# Minibinder variants against a Fido domain-containing protein from Actinomycetes

Target sequence: MTEYLDANDVIQIAEITLGGRVGVRDWGLLQSAVARPQASVFGEDAYPTLFDKAAALLHSVSSNHSLVDGNKRTGWASAAVFLHINGHPLKEPLDEDAAEEFVLAVAQSQLSNPEIANRLRLFVA

Starting binder: MTLQEKLKEAFKNATPEERILYLALAPALIFGGSGNFSFEYFEEQYEKFFEILRKSPKAYKVIKEFAKEVPIIRKLLEEFEQ

All structures and binding outcomes here are predictions from modeled target–binder complexes, not measurements.

## 1. L29→H

Binder L29, in helix 2, only grazes target H84 and E92. Does L29→H hold the target more firmly than the starting design does?

Yes, far more firmly, by prediction. H29 rests against target H84 and hydrogen-bonds to it, and binder A26 now reaches H84 too. A polar ring probably suits this partner better than leucine, whose side chain cannot hydrogen-bond. This candidate becomes the baseline.

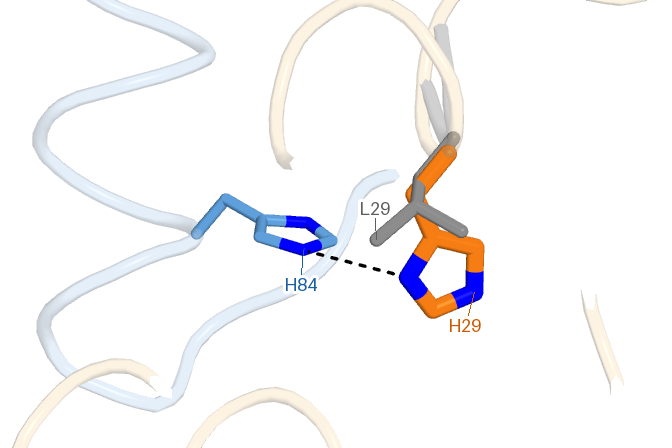
L29→H beside target H84, with the old side chain gray, the new one orange and target residues blue. The close-ups each come from a single predicted structure, whose polar contacts are dashed; the text goes by what most predictions agree on, which may be fewer bonds.

## 2. L23→K

Binder L23, in helix 2, lies against target D9, Q12 and I13. What happens with L23→K?

Predicted binding gets far weaker, so L23 stays. No reliable pose emerges to explain why, though lysine's long, charged side chain may fit poorly here.

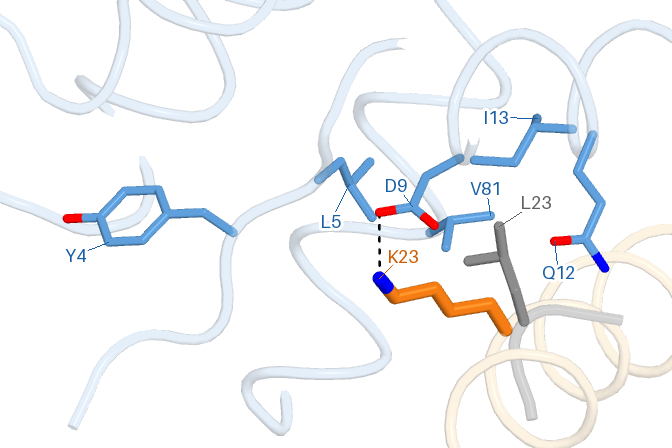
L23→K near target D9, Q12 and I13.

## 3. F37→I + Y41→R

Binder loop residue F37 touches target I16. Y41, in binder helix 3, hydrogen-bonds to target E15 and covers I16, G19 and G20. If only improvements fit the budget, does F37→I + Y41→R qualify?

It doesn't; computed binding falls sharply. I37 still touches target I16, but binder S38 loses its backbone bond there. R41 shifts to target L18 and G19, near the similarly positive R73. Repulsion and lost packing may both matter; neither mutation is isolated.

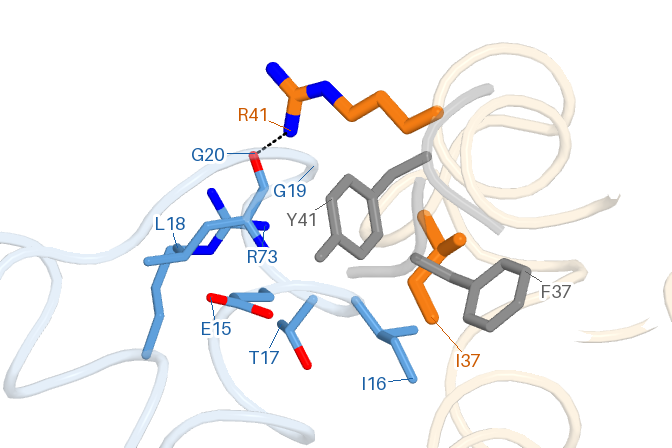
F37→I + Y41→R near target E15, I16, L18 and R73.

## 4. R19→M + L23→E

R19, in binder helix 2, forms a salt bridge with target D9 and bonds to the Y4 backbone. Binder L23 also touches D9. Does R19→M + L23→E tighten the hold?

No, the predicted hold is far looser, and the baseline stands. The pose is uncertain, but removing a positive charge and adding a negative one beside target D9 is a plausible cause.

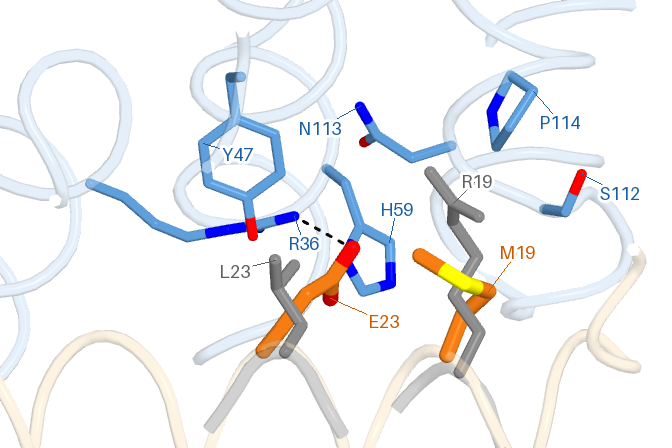
R19→M + L23→E, with the old binder overlaid on the new pose, near target R36, Y47 and H59.

## 5. F31→L

Binder F31, in helix 2, covers target A77 and A80. How does binding respond to F31→L?

It weakens greatly in the model, so F31 stays. L31 reaches only target A77, and binder Y41 loses its bond to target E15. Leucine probably leaves space unfilled over the small alanines.

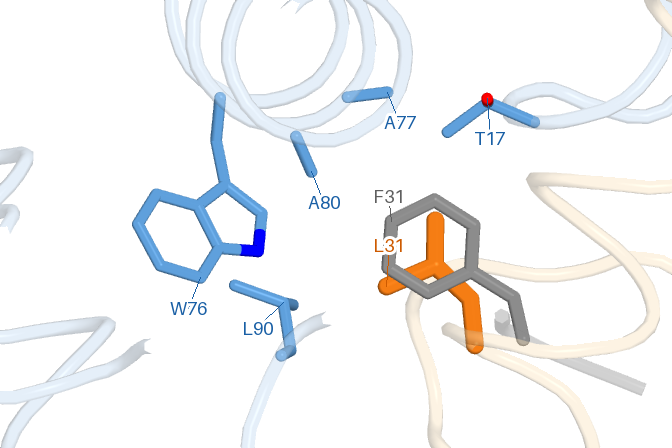
F31→L near target W76, A77 and A80.

## 6. A26→N

Binder A26, in helix 2, sits against target V81 and H84. Does A26→N earn a place by improving binding?

It doesn't; predicted binding drops steeply. The complex cannot be modeled with confidence. The space may be too tight for a larger, polar side chain.

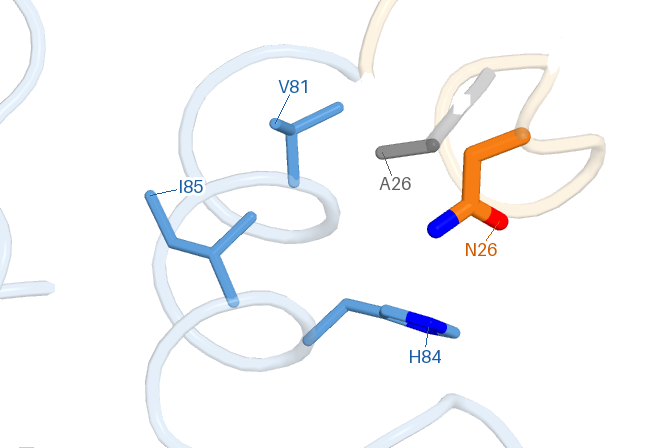
A26→N near target V81, H84 and I85.

## 7. F49→L

Binder F49, in helix 3, makes no consistent target contact. Does F49→L give a firmer grip?

No, the computed grip is much weaker, and F49 is kept. L49 also lacks a steady partner, while binder A26 loses target H84. The contacts explain little; the aromatic ring may support the binder's own fold.

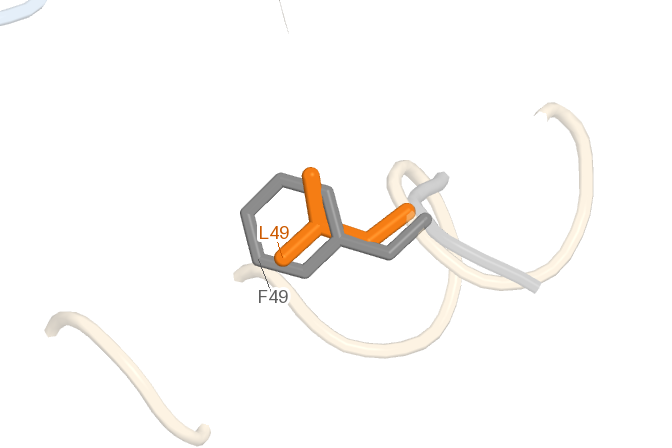
F49→L, with no target residue close enough to draw.

## 8. F31→Y

The ring of binder F31 lies on target A77 and A80. What happens if F31→Y adds a hydroxyl?

Predicted binding gets much weaker, leaving the baseline unchanged. Y31 instead touches target T17 and hydrogen-bonds to W76, while binder S38 and Y41 lose hydrogen bonds. The new bond apparently cannot repay the disturbed fit.

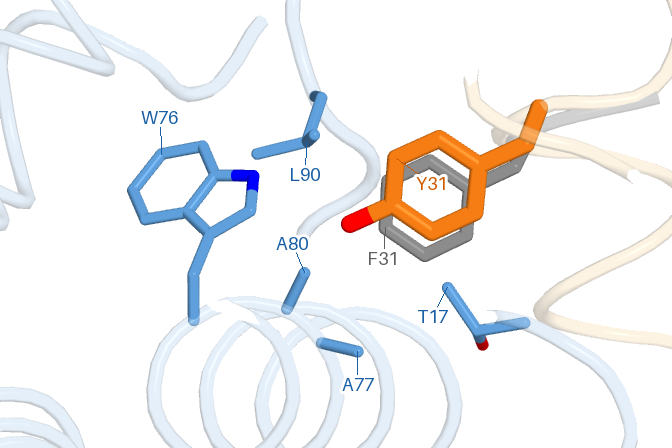
F31→Y near target T17, W76, A77 and A80.

## 9. F37→R

Binder F37 leans on target I16. Does F37→R qualify as an improvement?

It doesn't; modeled binding falls a long way. R37 bonds to the target G19 backbone, binder S38 rearranges its bonds, and binder H29 loses its bond to target H84. Giving up nonpolar contact with target I16 may unsettle the wider interface.

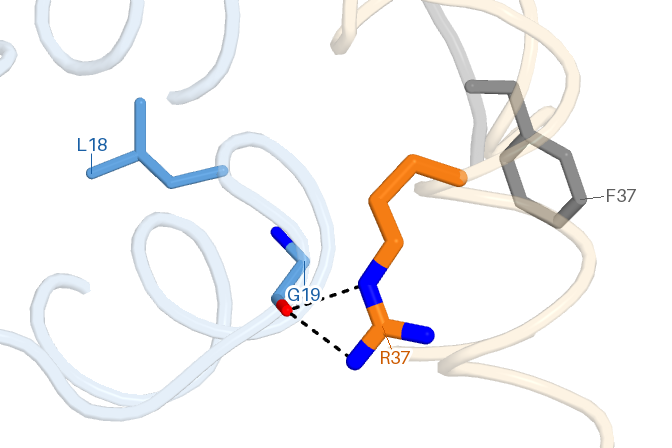
F37→R, with the old binder overlaid on the new pose, near target L18 and G19.

## 10. P27→A

Binder P27, in helix 2, contacts target I16 and V81. Does P27→A leave the target more firmly bound?

Yes, the prediction is firmer binding, and A27 joins H29 in the baseline. A27 retains only target I16. Binder I20 gains packing on target Q12, while binder A26 loses its contacts. The benefit may lie in the helix itself, since alanine supplies the backbone hydrogen-bond donor that proline lacks.

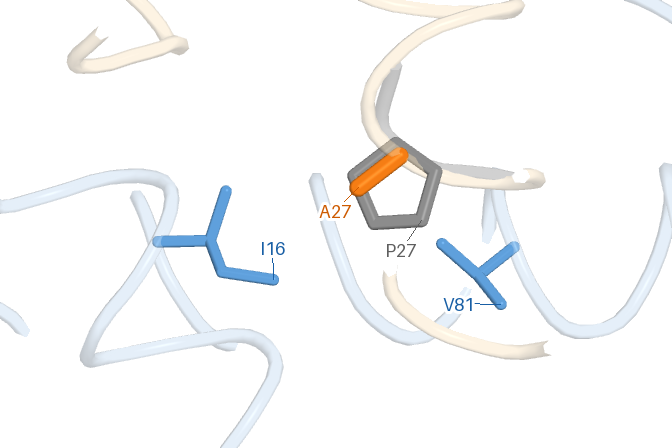
P27→A near target I16 and V81.

## 11. N36→L

Binder loop residue N36 brushes target T17, R73 and W76. What does N36→L do to binding?

Very little, by prediction, so N36 stays. L36 settles against target R73, a contact that seems to add little.

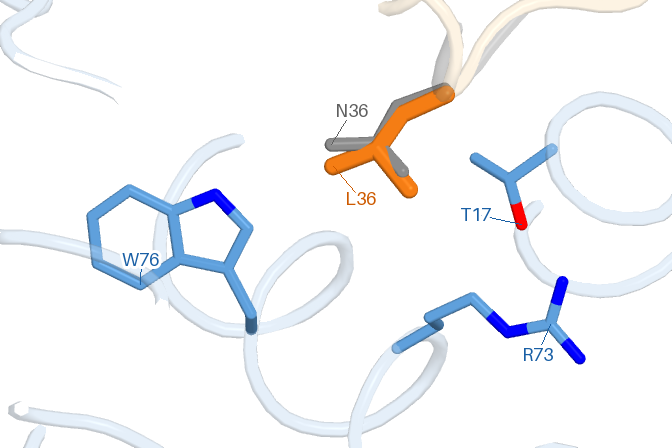
N36→L near target T17, R73 and W76.

## 12. I20→Q + V70→Y

Binder I20, in helix 2, touches target Q12 and bonds to it through its own backbone. Binder loop residue V70 has no steady target partner. Is I20→Q + V70→Y worth the budget?

No, computed binding goes down. Q20 preserves both interactions, and Y70 only skims target E92. The contacts neither explain the loss nor assign it to either mutation.

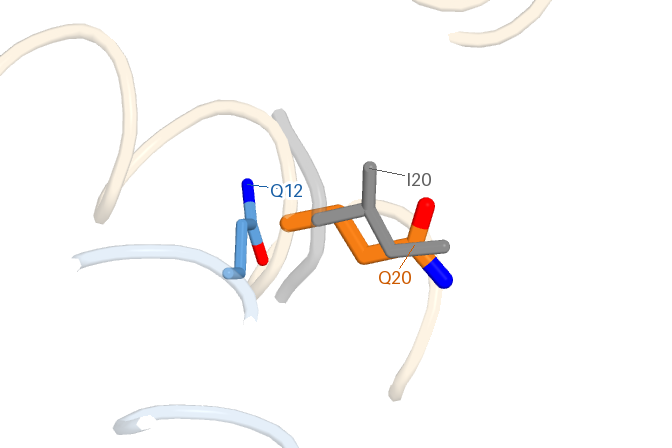
I20→Q beside target Q12.

## 13. F39→E + F49→Y

Neither F39 nor F49, both in binder helix 3, consistently touches the target. Does F39→E + F49→Y strengthen the hold?

Yes, the modeled hold is firmer, and both mutations enter the baseline. E39 still has no steady contact, Y49 grazes target I16, and binder F31 gains target L90. Binder K8 loses target E3. An indirect adjustment of the fold is possible, but neither mutation can be credited alone.

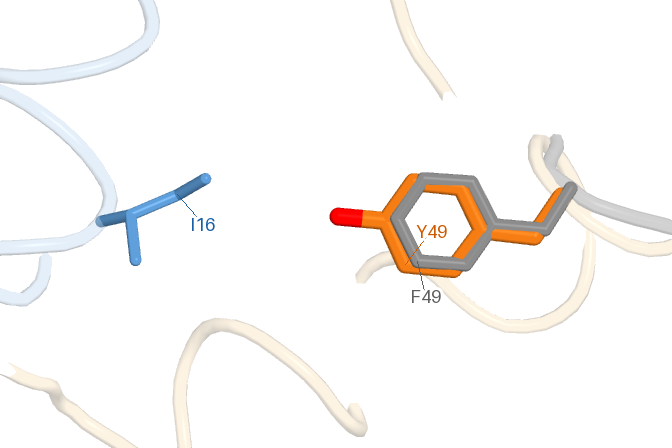
F49→Y near target I16.

## 14. R19→K + L23→D

Binder R19 bonds to target Y4 and D9, while binder L23 touches target D9 and Q12. What happens with R19→K + L23→D?

Predicted binding is roughly unchanged, and the baseline stands. K19 forms salt bridges with target D6 and D9. D23 fits against target D9, Q12 and I13, despite sharing D9's charge. The added attraction may offset that repulsion.

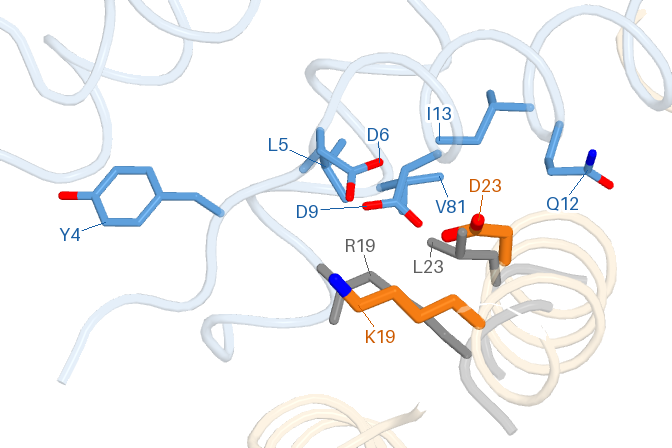
R19→K + L23→D near target D6, D9, Q12 and I13.

## 15. S34→T + N36→L

In the binder loop, S34 skims target E96, and the N36 backbone bonds to target T17. Does S34→T + N36→L make the cut?

It doesn't; predicted binding is flat. T34 remains peripheral. L36 keeps the bond and lies against target T17 and R73, but binder G35 loses its backbone bond to R73, perhaps canceling any gain.

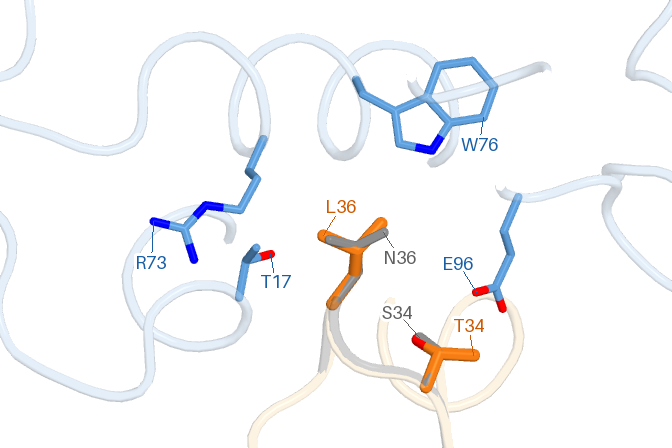
S34→T + N36→L near target T17, R73, W76 and E96.

## 16. L23→P + A27→R

Binder L23 meets target D9 and Q12, and binder A27 meets target I16. Does L23→P + A27→R bind more firmly?

No, far less firmly in the model, so neither is kept. P23 touches target D9 and I13. R27 reaches target I13, A77 and V81 and bonds to T17. Proline may distort helix 2, arginine may bury charge among nonpolar residues, or both.

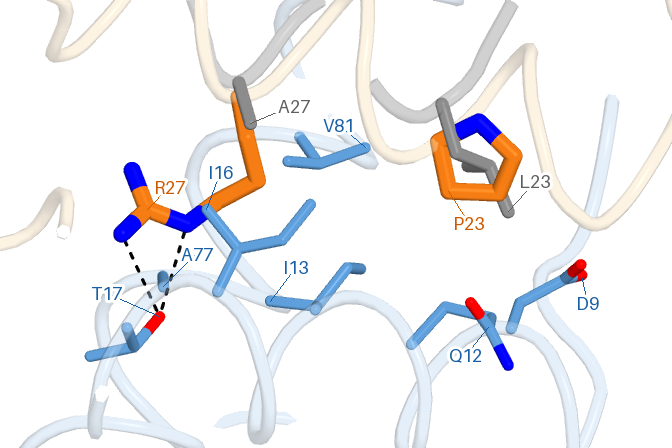
L23→P + A27→R near target D9, I13, T17, A77 and V81.

## 17. I20→K + L23→F

Binder I20 and L23 both touch target Q12, and L23 also meets target D9. How does I20→K + L23→F affect binding?

Computed binding gets weaker, and the baseline stands. K20 keeps the old contacts, while F23 leaves target Q12 for L5, V81 and I85, still touching D9. Binder K8 loses target I85. The larger ring may crowd this patch, though its effect is not isolated.

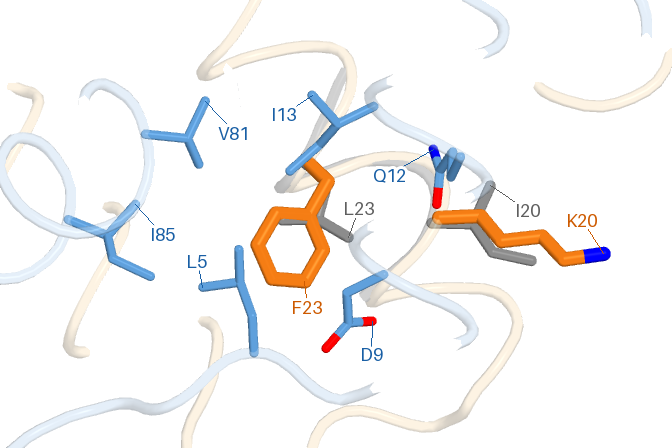
I20→K + L23→F near target L5, D9, Q12, V81 and I85.

## What this target wants from a binder

The best candidate carries P27→A + L29→H + F39→E + F49→Y and is predicted to bind far better than the start, with a confidently modeled interface.

Final binder: MTLQEKLKEAFKNATPEERILYLALAAAHIFGGSGNFSEEYFEEQYEKYFEILRKSPKAYKVIKEFAKEVPIIRKLLEEFEQ

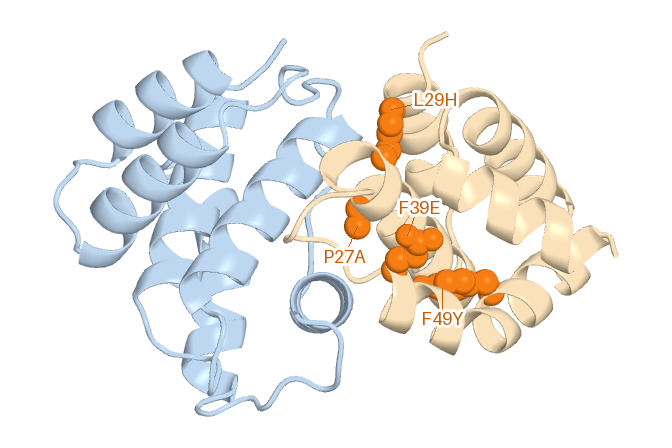
The final complex, with the target pale blue, the binder pale orange and mutated side chains as orange spheres.

The predictions favor an interface built around binder helix 2: a positive residue at 19 for target D9, histidine at 29 for target H84, and alanines at 26 and 27. Nonpolar I30 and F31 cover the target patch around A77, A80 and V81, while binder L7 and F11 in helix 1 rest on target I85. Binder aromatics F37 and Y41, with the S38 backbone, engage target I16 and its neighbors. Away from the main contacts, binder E39 and Y49 are favored as a pair.

Leucine remains the choice at binder position 23, although aspartate is tolerated alongside K19. The models disfavor lysine at 23, asparagine at 26, proline at 27, leucine or tyrosine at 31, arginine at 37 and leucine at 49. Extra contacts alone do not ensure better predicted binding, especially when they displace existing packing or hydrogen bonds.